Scientist: What surface are we covering on this target, a nonstructural protein from unclassified Microviridae?

Colleague: A helical stretch and the strands and loops beside it. All structures and binding effects here are computed estimates, untested by experiment.

Scientist: The target sequence is: MKHVVCAVRDSAMGAYMRPFFVPSTGMAVRSFSDEVNRKGEDNAIASHPEDYEIWHVADFDDVSGAFVSPDVGCVRLARAKDLVKEAL

The starting nanobody, numbered sequentially along its chain, is: QVQLQESGGGLVQAGGSLRLSCAASERIFRDYNLGWFRQAPGREREFLAQITWDGGSTYYAESVKDRTTISRDNAKNTVYLEMNNLNADDTGIYFCAAWNIFGKRKPSSANYWGQGTQVTVSS

Co-folded model of the target and the binder:
């Protein structure tokens, strides 16, 4: 079975943060969108949405034990700035 | 709409144990990390335990880790908190919480909260 691995990229630093497993790329985007729009302290993504992106960086095959890159390389799933919701 | 519902609170004798349940909606249970906070009278909510959406990791507050277990039952969309060797300082309202995979283990990071269940520890 293959497990989706994502990472947040800090585009100002040009680096990926520590990767993590997600149920799906769709859930990763939904969770990232929720975090971008969460009011509260200790939220760098919401504070600087222009600097953060969510990426699909690998799949983990639990039969072989291998991390495998997506066929086209890492895929940007969304930019935080594009997920910011305007107040109504 | 109730997204998280706690049960299993009540009166417990000192030295005893509690077992709380948190029933979650299918979507919340599938996609969110789930866990527990508590609030004693006059105090702030404190983190107790969290289990990840896939059940792969558990986290405990240092103050309770030696007597606390969090677990999940995927068939029932339910998370459990067990805590042993209770004392009067464990009295309070116990809240189930859900947070996305980016949330810190703090009240301000929680996306969803249950209504809470009262636990009272008597001597």

Classify the binder's N100L variant as affinity-enhancing, affinity-reducing or neutral.

Colleague: Affinity-reducing, by prediction. This CDR3 change trades a polar amide for a hydrophobic branch. Neither design settles into a reliable pose, so contacts can't explain the drop. The starting design remains our template, the best so far.

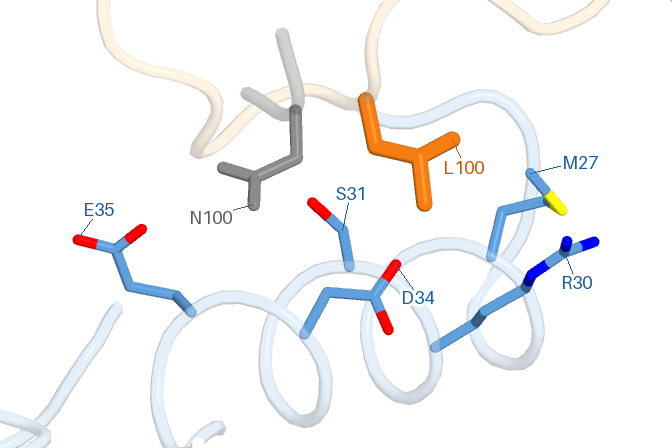
The N100L site near target M27, S31, D34 and E35, with the old side chain gray, the new one orange and target residues blue. In every panel, a dashed line is a polar contact in that particular model; the text counts only contacts that most of the models share.

Scientist: How is binding affected by W53F with S109N?

Colleague: Positively, in the model, and a defined pose emerges. In CDR2, F53 rests against target P23 and M27, nonpolar partners that suit a phenyl ring. In CDR3, N109 lies against target R38. Either change could be responsible, and both enter the template.

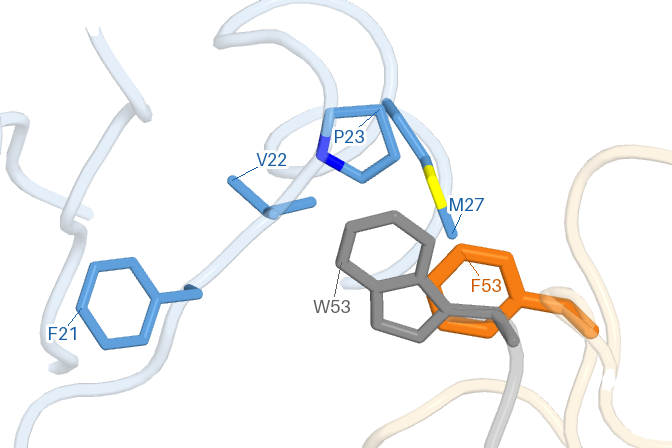
W53F beside target F21, V22, P23 and M27.

Scientist: Could you say whether I101S is favorable?

Colleague: It's predicted to be strongly unfavorable. The template's I101, in CDR3, touches target F20 and S31, while the serine variant has no dependable pose. A small hydroxyl side chain probably can't replace isoleucine's nonpolar bulk against that ring.

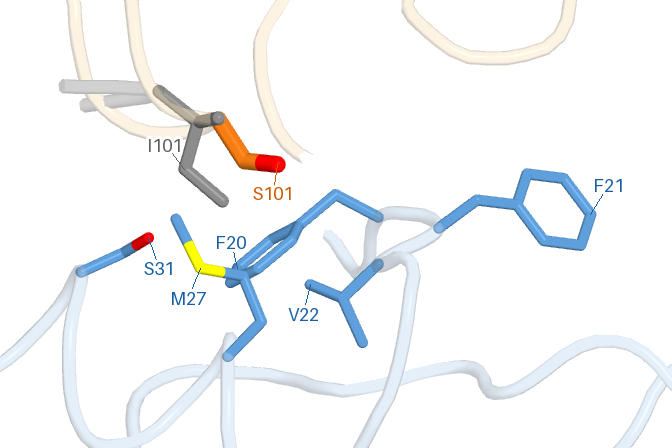
I101S with target F20, M27 and S31.

Scientist: Rate F102D: helps, hurts or neutral?

Colleague: It hurts predicted binding badly. Binder F102, also in CDR3, nestles among target V8, F20, S31, F32 and E35. Aspartate would put a negative charge in a largely hydrophobic pocket, next to a glutamate, which may be why the pose becomes uncertain.

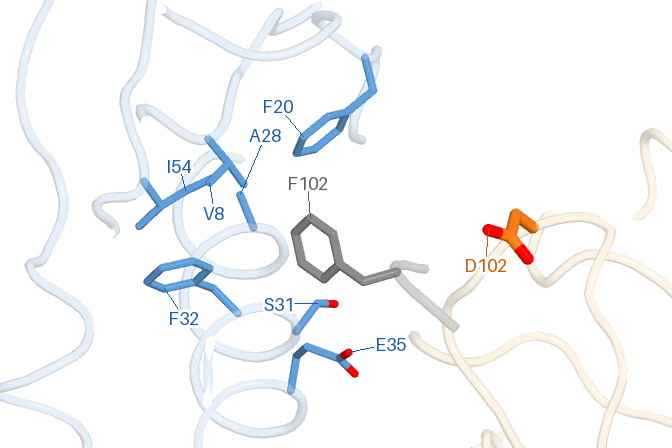
F102D laid onto the earlier pose, among target V8, F20, F32 and E35.

Scientist: Would ordering Y32F with F102R give me a better binder?

Colleague: No, expect a much worse one, with no clear placement. Binder Y32, in CDR1, hydrogen-bonds to target D34, and phenylalanine lacks the hydroxyl for that. Arginine at 102 brings charge into the pocket the ring fills. Both are plausible costs, and this variant can't separate them.

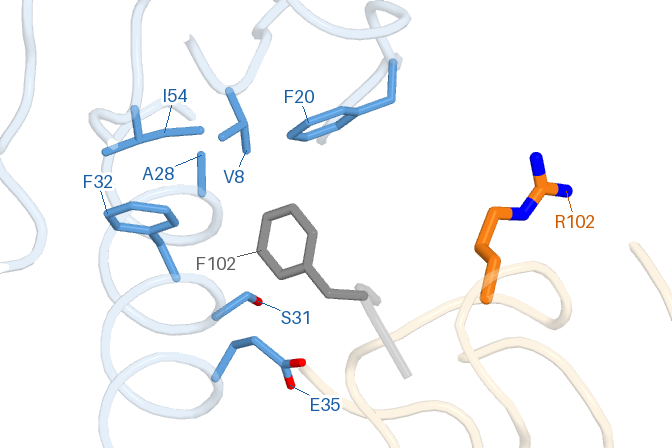
F102R laid onto the earlier pose, among target V8, F20, F32 and E35.

Scientist: How would you classify F53M with S108P?

Colleague: As affinity-reducing in the prediction, and the pose is no longer trustworthy. Methionine replaces the flat ring against target P23 and M27 with a flexible chain. Binder S108, in CDR3, hydrogen-bonds through its backbone to target R38, and proline could distort that backbone. Either might be at fault.

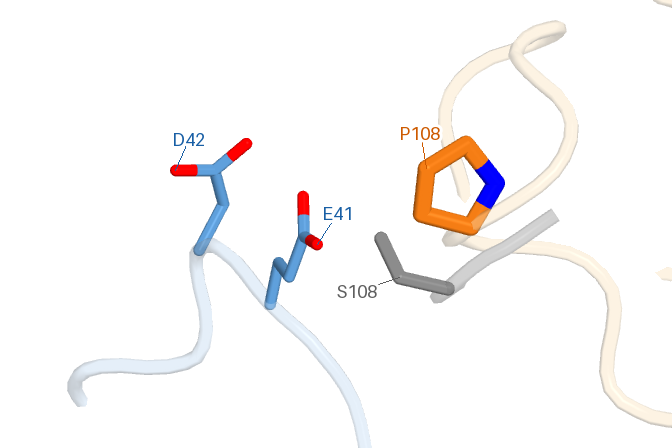
S108P near target E41 and D42.

Scientist: How does D31Y affect binding?

Colleague: Very negatively, as modeled. Binder D31, in CDR1, leans on target M27 and forms a salt bridge with target R30. Tyrosine gives no convincing pose, perhaps because it can't supply the negative charge.

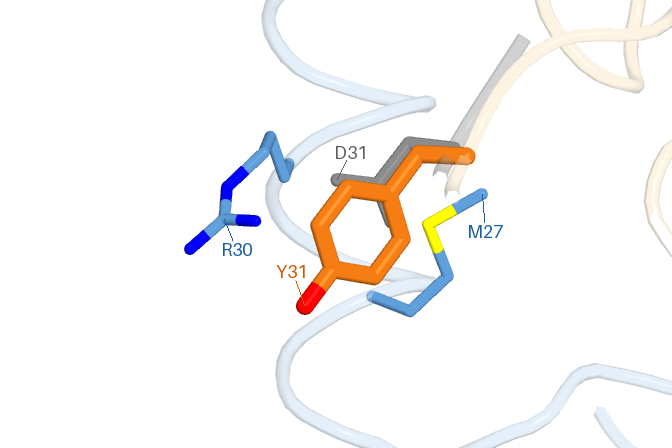
D31Y beside target M27 and R30.

Scientist: Is S108I a favorable change?

Colleague: No, it's predicted to be unfavorable, leaving the pose unresolved. Serine's bond to target R38 uses the backbone, which isoleucine also has, so the contacts don't directly explain this. A bulky, branched side chain may disturb the loop's shape.

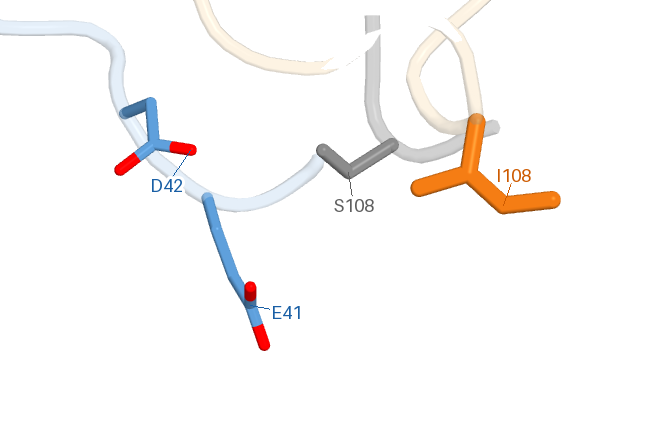
S108I laid onto the earlier pose, near target E41 and D42.

Scientist: Does R27I help, hurt or do neither?

Colleague: It hurts, by the computed estimate. Binder R27, in CDR1, only grazes target D34, yet with isoleucine the placement turns doubtful. So light a contact explains little, though the arginine may offer some attraction to that acid.

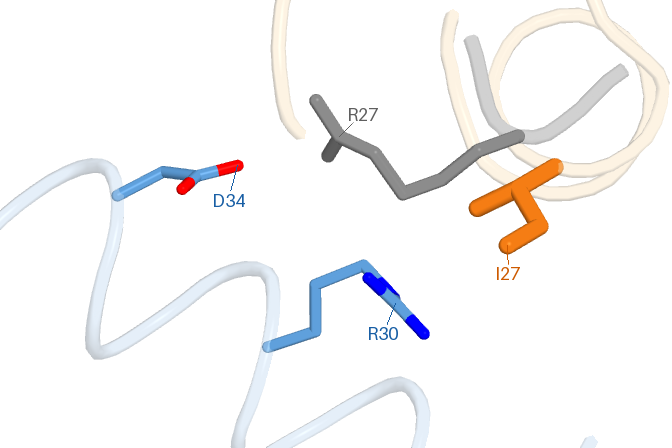
R27I near target R30 and D34.

Scientist: Would F53V with N100R be a better binder to order?

Colleague: No, the prediction is a far worse binder, without a stable placement. Valine has less reach than phenylalanine toward target P23 and M27. Binder N100 sits against target S31 and hydrogen-bonds to E35. Arginine complements that acid in charge but may be too long for the space. The blame can't be divided.

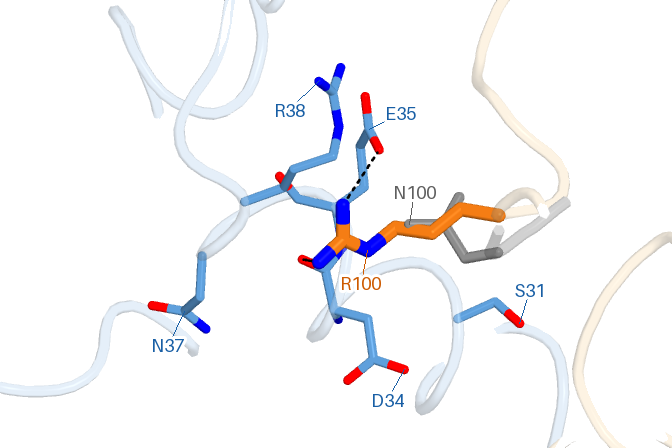
N100R with target S31, D34, E35 and R38.

Scientist: Classify F102V with S108D.

Colleague: Sharply affinity-reducing, in the model, with no credible pose. Valine is hydrophobic but probably too small to span the pocket around target V8, F20 and F32. Aspartate at 108 adds charge near target E41 and D42, where serine's backbone holds R38. Either could contribute.

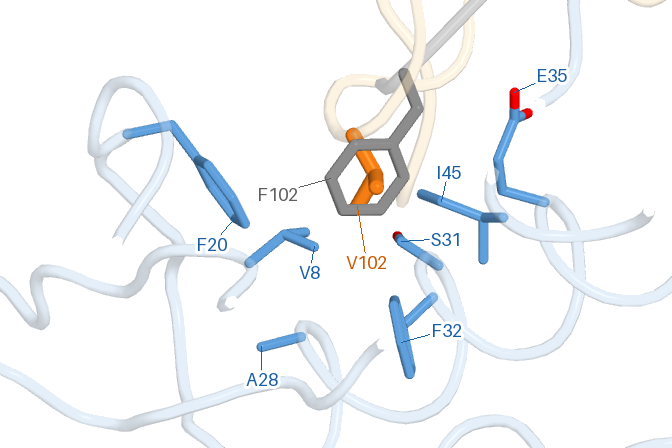
F102V among target V8, F20, F32 and E35.

Scientist: How is binding affected by F102S?

Colleague: Very negatively, by prediction. The ring's packing against target V8, F20 and F32 gives way to an undefined pose. Serine is uncharged, so the other losses at 102 likely reflect more than unwelcome charge. The pocket seems to need filling.

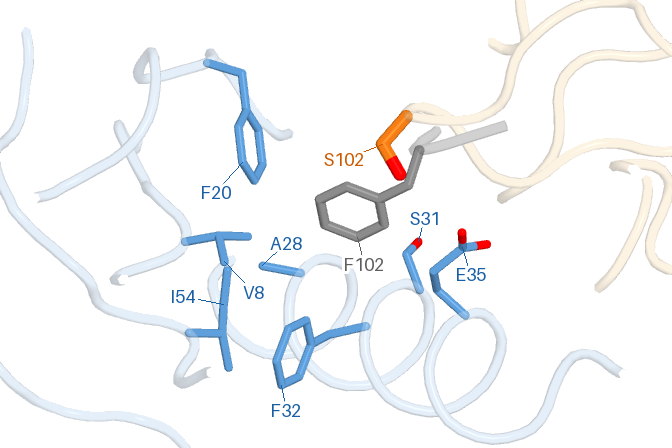
F102S laid onto the earlier pose, among target V8, F20, F32 and E35.

Scientist: Could you say whether D31L with N109G is favorable?

Colleague: It's modeled as highly unfavorable, and the pose is unreliable. Leucine might still touch target M27 but can't form a salt bridge with target R30. Glycine strips away the side chain at 109, where asparagine meets target R38. Neither effect is isolated, though the loss fits what D31Y suggests.

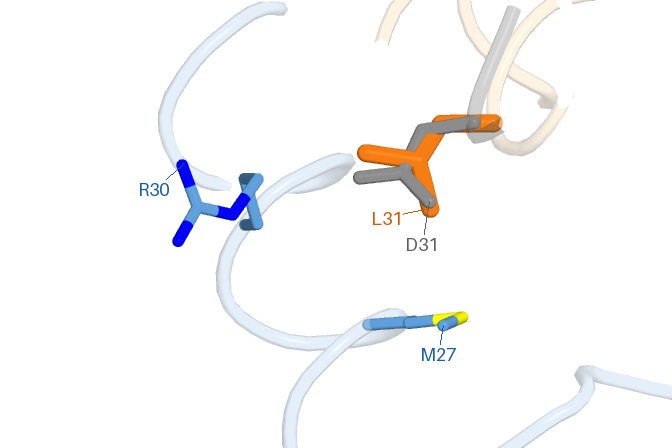
D31L beside target M27 and R30.

Scientist: Rate D31E.

Colleague: It helps predicted binding and joins the template. Like aspartate, glutamate touches target M27 and pairs with target R30. The partners are unchanged, so the gain isn't obvious from them, but the extra methylene may let the charges meet more comfortably.

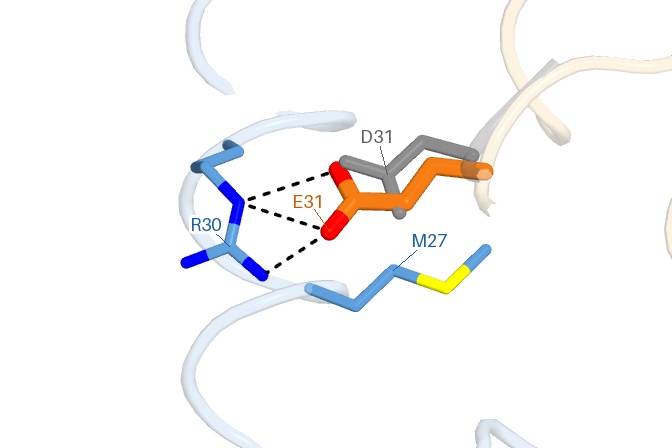
D31E beside target M27 and R30.

Scientist: Would ordering N100T with N111H get me a better binder?

Colleague: Yes, a better one is expected, and both changes carry forward. Asparagine at 100 lies against target S31 and D34, whereas threonine lies against D34 and E35, keeping the hydrogen bond to E35. In CDR3, N111 only brushes target D34 and R38, while histidine's ring packs against both. Binder Y32 also gains packing on D34. The fit along the helix seems snugger, though neither change can claim sole credit.

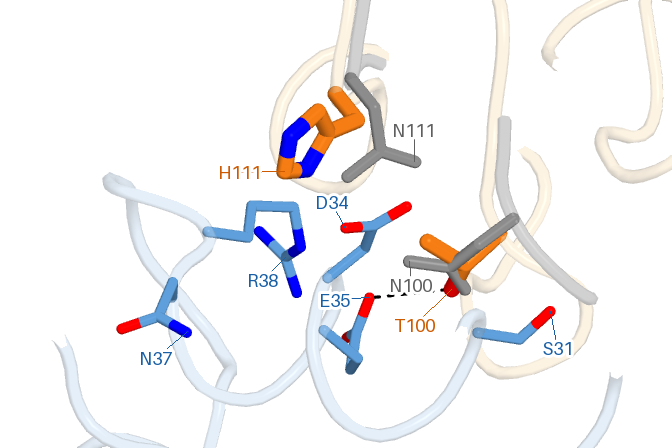
N100T and N111H with target S31, D34, E35 and R38.

Scientist: And how would you classify P107A?

Colleague: Affinity-enhancing, by prediction, so it's kept. Neither proline nor alanine at this CDR3 position makes lasting contact with the target, so contacts don't account for it. Removing proline's constraint might help neighboring residues settle.

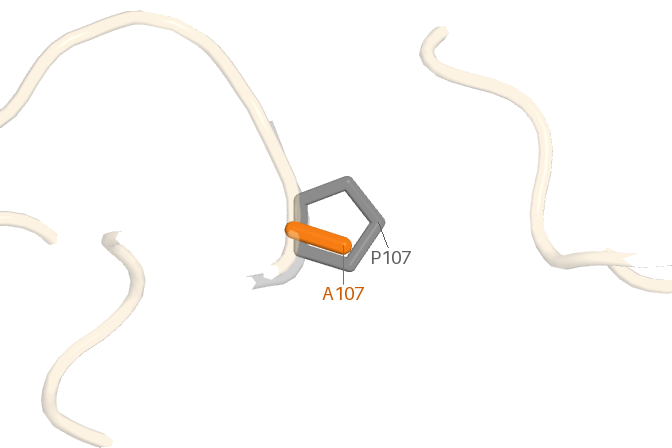
P107A, with no target residue close enough to be drawn.

Scientist: Which design is best overall?

Colleague: The one combining D31E, W53F, N100T, P107A, S109N and N111H. It's predicted to bind far better than the start, with a confidently modeled interface.

Its sequence is: QVQLQESGGGLVQAGGSLRLSCAASERIFREYNLGWFRQAPGREREFLAQITFDGGSTYYAESVKDRTTISRDNAKNTVYLEMNNLNADDTGIYFCAAWTIFGKRKASNAHYWGQGTQVTVSS

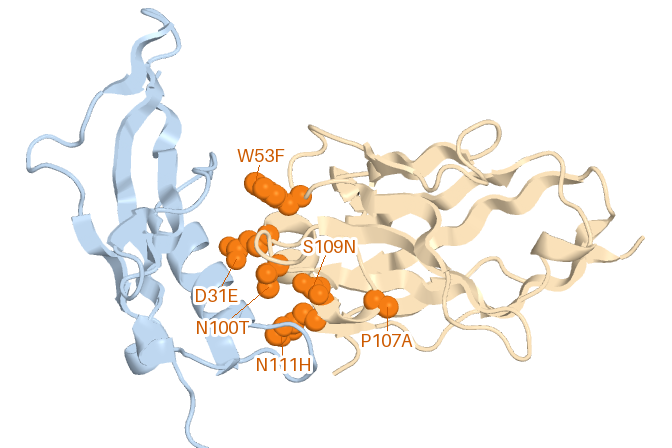
The final complex, with the target pale blue, the binder pale orange and the side chains that differ from the start as orange spheres.

Scientist: So what does this target want from a binder?

Colleague: The predictions favor a hydrophobic core. Binder F102 fills the pocket lined by target V8, F20, F32 and I54, with I101 against F20 and F53 against P23 and M27.

Around it they favor matched polar groups: an acid at binder 31, preferably glutamate, for target R30, and a compact hydrogen-bonding residue at 100 for E35. In the final model, binder Y32 hydrogen-bonds to target D34, and binder R27 forms a salt bridge with it, although binder R27 and R30 both sit near the like-charged target R30. Binder S108, N109 and H111 hold target R38, while binder K106 and N109 engage target D42. Alanine is preferred to proline at 107.

The predictions argue against small or charged residues at 102, serine at 101, losing the charge at 27 or 31, and bulky hydrophobic replacements at 100 or 108.